# Mutational analysis of a minibinder against a Rhizobium BON domain-containing protein

The target was a BON domain-containing protein from Rhizobium.

Target sequence: MVFKPGTFFGEQPEIEVEFKNHAKLEEDIANALAVAGGIDAADVNVTVDGAGVVLSGSVATQEEIARATAVAEAISGTHPVRNDIAIG

Starting minibinder: SPSQMRLKRKIRKNIGALLEVLESDDYSPEERKEEVRRLLNQIVQDGIKLNASLAFAFREEADAVSFKELPRVLRAFLAKVEAQ

All structures and effects on binding reported here came from computation rather than experiment.

## Binder helix 1 and polar positions on helix 2

The first variant combined L7M and Q42N, and was a far poorer predicted binder than the starting design, which remained the template (the best design so far). In the template, binder Leu7 on helix 1 rested against target Ala42, and binder Gln42 on helix 2 hydrogen-bonded to target Asn45. The variant could not be placed reliably on the target. The shorter asparagine may have fallen short of its partner, but the mutations could not be assessed separately.

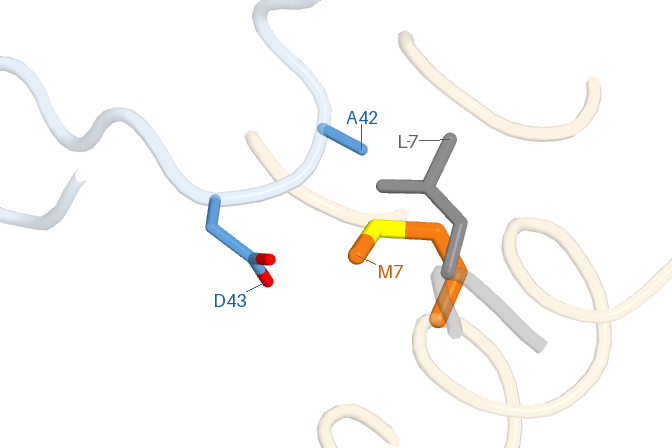
L7M near target Ala42 and Asp43, with the old side chain in gray, the new one in orange and target residues in blue. Here and below, any dashes link polar atoms that lie close in one sampled model; the discussion ignores those that don't recur across predictions.

Pairing S3R with Q42N was also predicted to weaken binding greatly. Binder Ser3 had formed a hydrogen bond with target Asp40, and although arginine can pair with aspartate, no dependable binding mode emerged. The shared Q42N was a plausible cause of this result and the previous one, though it was never tested alone.

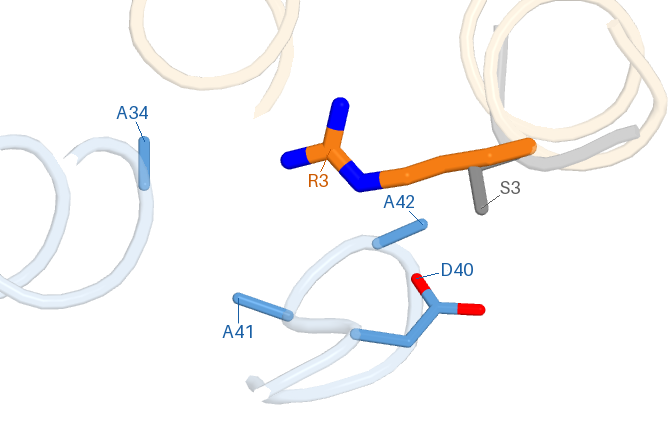
S3R laid onto the template's pose, beside target Ala34, Asp40, Ala41 and Ala42.

With K10E alone, predicted affinity was much lower. Binder Lys10 had made a salt bridge with target Asp43 and a hydrogen bond to the backbone of target Ala42. Glutamate cannot donate that bond and would face a like charge, which probably explained why the variant found no well-defined position on the target.

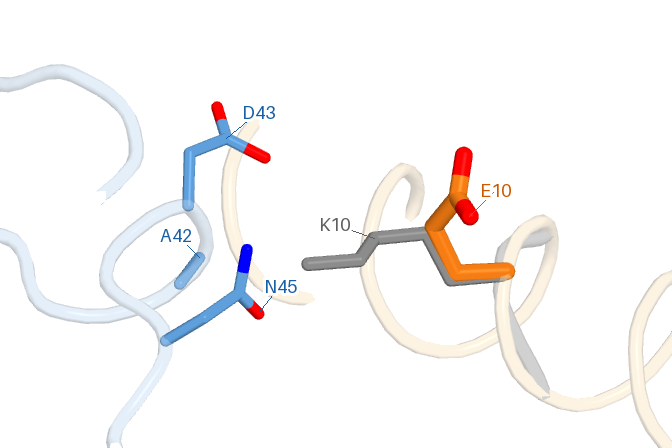
K10E laid onto the template's pose, beside target Ala42, Asp43 and Asn45.

The single mutation S3G underperformed by a wide margin in silico. The hydrogen bond from binder Ser3 to target Asp40 disappeared, and the glycine only grazed target Ala42. This suggested a useful role for the serine hydroxyl, although glycine may also have loosened the start of helix 1.

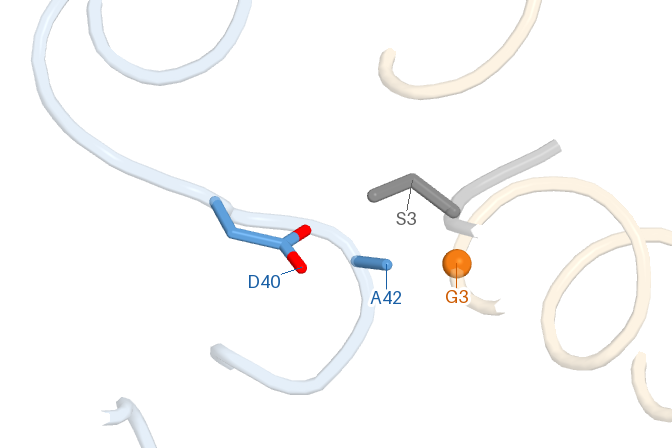
S3G with target Asp40 and Ala42.

Together, L7V and N41H were expected to hurt binding substantially. Binder Val7 kept the contact with target Ala42. Binder Asn41 had lightly touched target Ala23 and Glu26, whereas histidine brushed only Glu26. Elsewhere, binder Lys49 gained contacts with target Ala41 and Ala42, and binder Arg59 added packing against target Glu27. The contacts therefore offered no clear explanation, and the starting design remained the template.

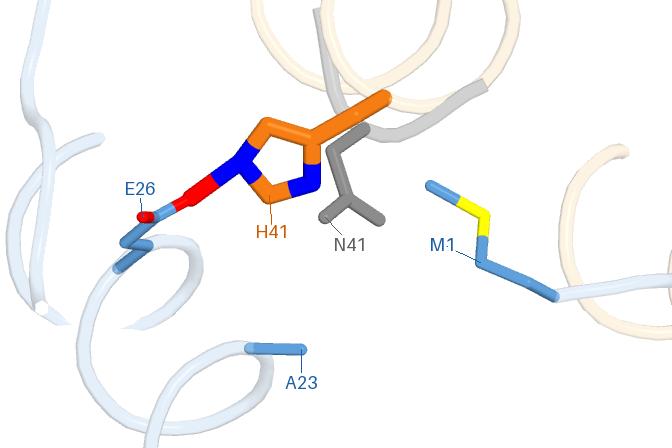
N41H with target Met1, Ala23 and Glu26.

## Binder position 33 and the loop after helix 3

The variant carrying K33A and K68E was a better predicted binder and became the new template. Binder Lys33 had made only glancing contact with target Glu16, and the alanine had no consistent partner in this model. Binder position 68 did not engage the target steadily as either lysine or glutamate. No new contact accounted for the gain, and neither mutation could be credited individually.

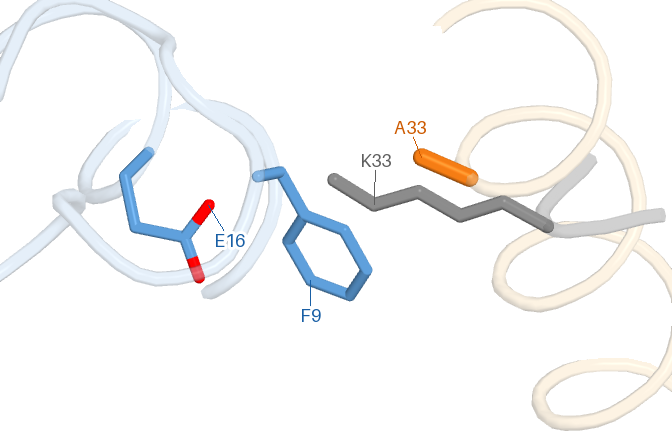
K33A with target Phe9 and Glu16.

On this template, F67R was predicted to weaken binding sharply. Neither phenylalanine nor arginine at this binder loop position held a persistent target contact, and the only addition elsewhere was binder Lys49 lying against target Ala42. The contacts left the result unexplained, although exchanging an aromatic ring for a charge might have altered the loop's conformation.

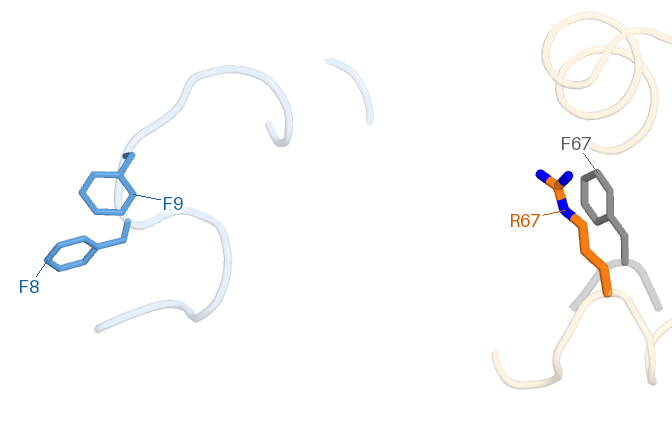
F67R with target Phe8 and Phe9.

## The face formed by binder helices 1 and 2

Predicted affinity was far lower for K10N combined with D46F. Binder Asn10 preserved the hydrogen bond to the backbone of target Ala42, but replaced the salt bridge to target Asp43 with a hydrogen bond. Binder Asp46 had skimmed target Ala42 and Asn45, and phenylalanine likewise only skimmed target Ala42 and Val44. New contacts elsewhere, including a hydrogen bond from binder Gln45 to target Glu26, did not compensate. The lost charge pair, a poorly buried ring, or both may have been responsible.

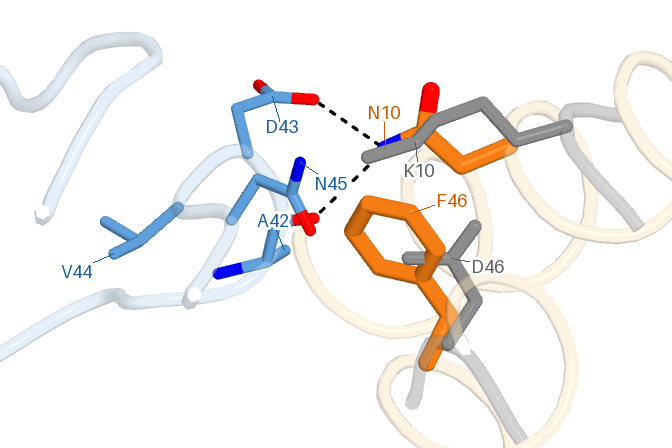
K10N and D46F with target Ala42, Asp43, Val44 and Asn45.

A variant with Q45E and I48Y markedly underperformed the template in silico. Like the original glutamine, binder Glu45 lay against target Ala30 and Val46 and hydrogen-bonded to the Val46 backbone. It also reached target Asn45, but brought a negative charge close to target Glu26. Binder Tyr48 covered target Glu27 and Asn31, as isoleucine had. Repulsion was the most visible liability, though a cost from the bulkier tyrosine could not be excluded.

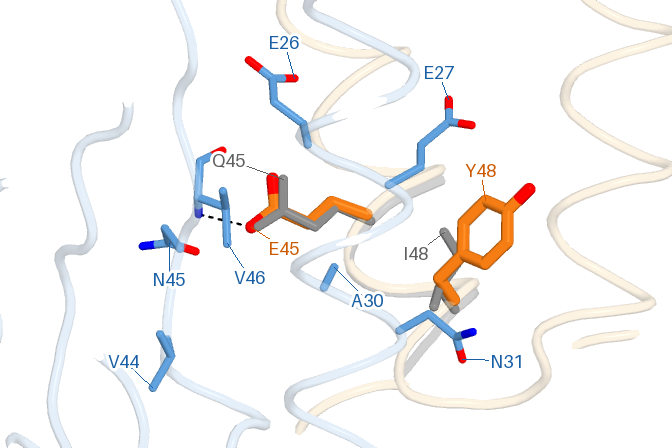
Q45E and I48Y with target Glu26, Glu27, Ala30, Asn31, Val44, Asn45 and Val46.

R6N with N41R gave a much poorer predicted binder. Binder Arg6 had formed salt bridges with target Asp40 and Asp43, whereas asparagine offered only a hydrogen bond to Asp43. Binder Arg41 turned a marginal position into an engaged one, contacting target Ala23, pairing with target Glu26 and hydrogen-bonding to the backbone of target Val48. However, the binder shifted, and its Lys49 gave up target Ala34 and the Ala41 backbone while gaining contact with Ala42. The new interactions apparently did not offset the lost salt bridges or the displacement.

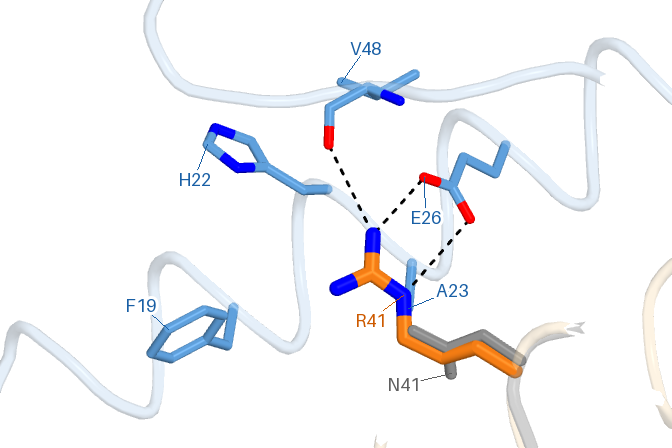
N41R with target Phe19, His22, Ala23, Glu26 and Val48.

Introducing S3Q and Q42M was expected to hurt binding considerably. Binder Gln3 retained the hydrogen bond to target Asp40 and also leaned against that residue. Binder Met42, lacking glutamine's amide, lost the bond to target Asn45 and found no lasting replacement. This pointed to Q42M as the likelier cause, without isolating it.

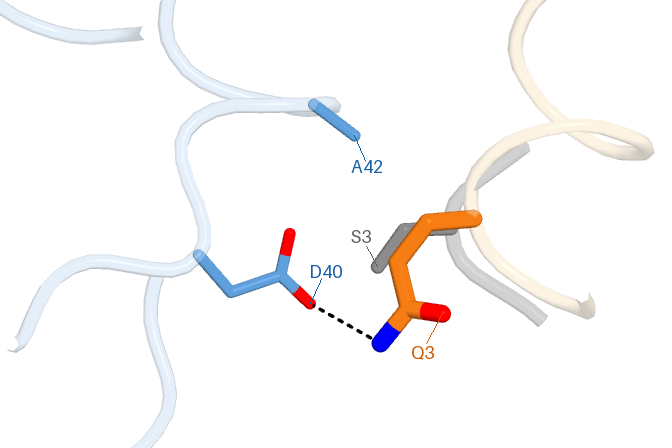
S3Q with target Asp40 and Ala42.

## Basic residues and their neighbours across the binder's helices

The charge reversal R59D was predicted to weaken binding severely. Binder Arg59, on helix 3, had formed a salt bridge with target Glu27. An aspartate there would be shorter and would probably repel that glutamate, consistent with the absence of any trustworthy bound arrangement for this variant.

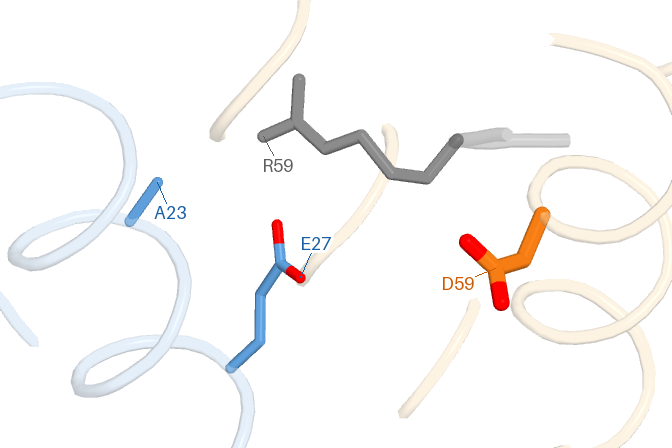
R59D laid onto the template's pose, beside target Ala23 and Glu27.

K49R preserved the charge, yet its predicted affinity was much lower. Binder Lys49 had rested on target Ala34 while hydrogen-bonding to the backbone of target Ala41 and Val44. Arginine kept those bonds but lay against target Ala42 instead of Ala34. Its broad guanidinium group may have suited this site less well than the compact amine of lysine.

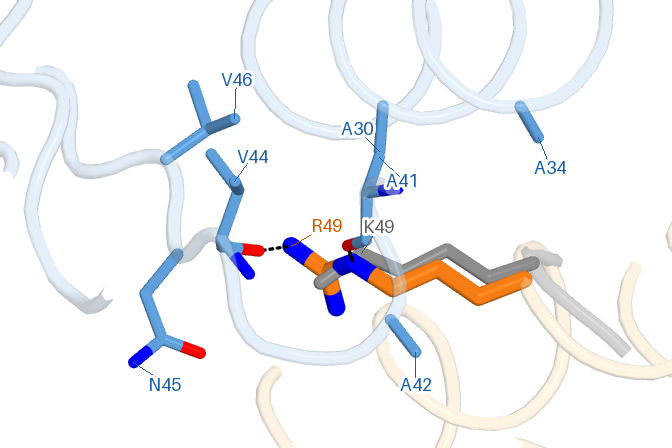
K49R with target Ala30, Ala34, Ala41, Ala42, Val44, Asn45 and Val46.

The double mutation L7F and Q42F underperformed heavily in silico. In the template, binder Leu7 had met target Ala42 and binder Gln42 had bonded to target Asn45, but the variant's placement was too uncertain to assign contacts. A ring at position 7 might have crowded the target loop, and one at position 42 could not reproduce the amide's hydrogen bond.

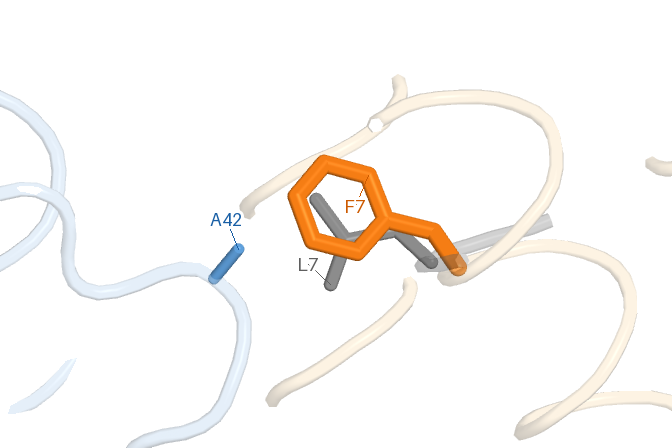
L7F with target Ala42.

R37K produced a far poorer predicted binder. Both arginine and lysine at binder position 37 lay against target Phe19, and binder Lys49 picked up a contact with target Ala42, so no lost contact explained the outcome. One possibility was that arginine's flat guanidinium group complemented the aromatic ring better than lysine did.

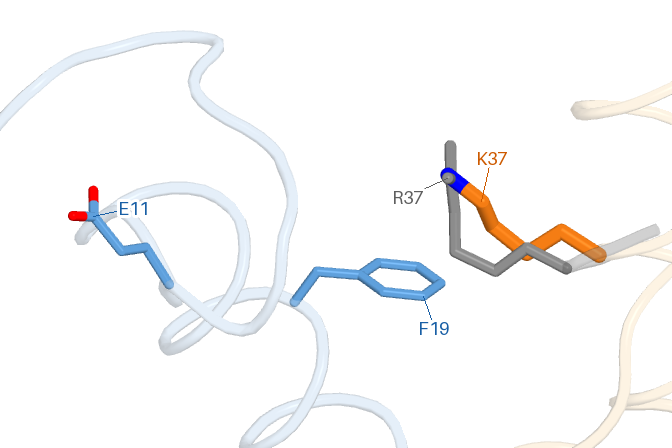
R37K with target Glu11 and Phe19.

When S3T was combined with R6Q, predicted affinity was again much lower. Binder Ser3 and Arg6 had both engaged target Asp40, with the arginine also reaching target Asp43, and the variant yielded no convincing bound orientation. Because threonine retains a hydroxyl whereas glutamine removes a charge, R6Q was the more plausible cause, though it was not tested separately.

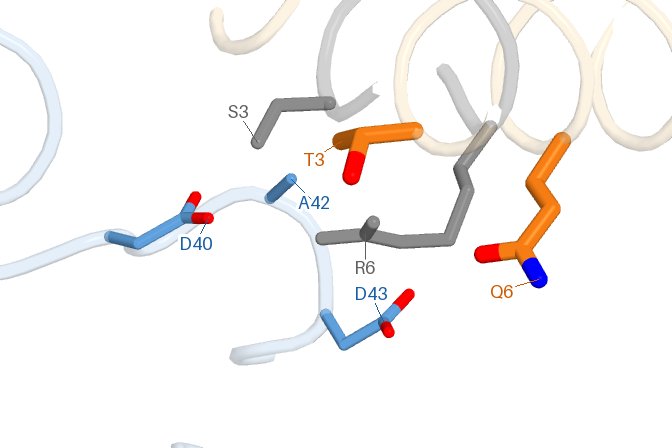
R6Q and S3T with target Asp40, Ala42 and Asp43.

A55G was predicted to strengthen binding and was carried forward. Neither alanine nor glycine at this position on binder helix 3 touched the target consistently, but binder Lys49 gained a contact with target Ala30. Removing the methyl group may have let the helices settle differently, an indirect effect that the contacts could not establish.

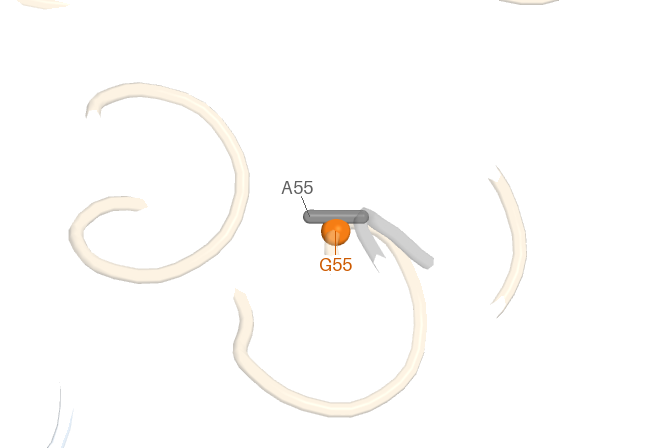
A55G, with no target residue close enough to be drawn.

## The complete interface

The best design overall carried K33A, A55G and K68E. It was a far better predicted binder than the starting design, and its interface was modelled with confidence.

Final minibinder: SPSQMRLKRKIRKNIGALLEVLESDDYSPEERAEEVRRLLNQIVQDGIKLNASLGFAFREEADAVSFEELPRVLRAFLAKVEAQ

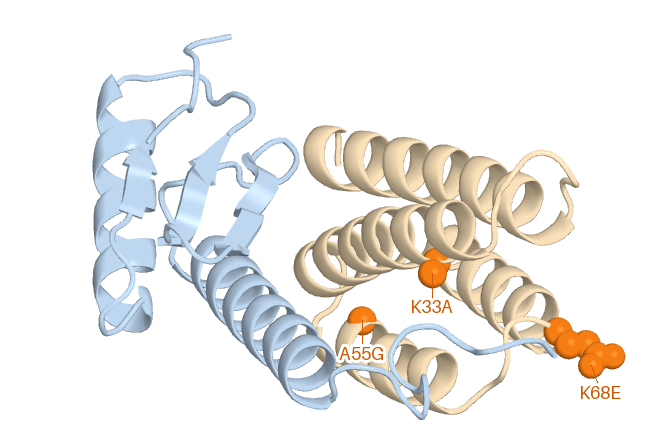
The final complex, with the target in pale blue, the binder in pale orange and side chains that differ from the start as orange spheres.

Most of the original contacts persisted in this model. In addition, binder Ala33 met target Pro5, and binder Phe56 met target Asn31. Target Lys4 hydrogen-bonded to the backbone of binder Ala62 and Val65 and lay against binder Phe67, which offered a possible reason for the earlier cost of F67R.

Opposite the target's acidic Asp40–Asp43 loop, the predictions favored positive charge at binder Arg6 and Lys10, accompanied by a hydrogen-bonding Ser3 and an aliphatic Leu7. On binder helix 2, they favored Arg37 against target Phe19, a neutral Gln45 bonding to the backbone of target Val46, and Lys49 reaching the backbone of target Ala41 and Val44. Binder Val44 and Ile48 supplied nonpolar packing around target Glu27, whose charge was met by binder Arg59. Binder Gln42 was the safest choice at its position, since every variant replacing it fared much worse, although each carried another mutation and the bond to target Asn45 was not among the final contacts.

The predictions disfavored acidic side chains facing target Asp43, Glu27 and probably Glu26, as well as glycine at binder position 3 and arginine at position 67. Even exchanges between lysine and arginine at binder positions 37 and 49 were costly. The computed gains came from keeping the charged and hydrogen-bonding core intact while changing positions that had made little direct contact with the target.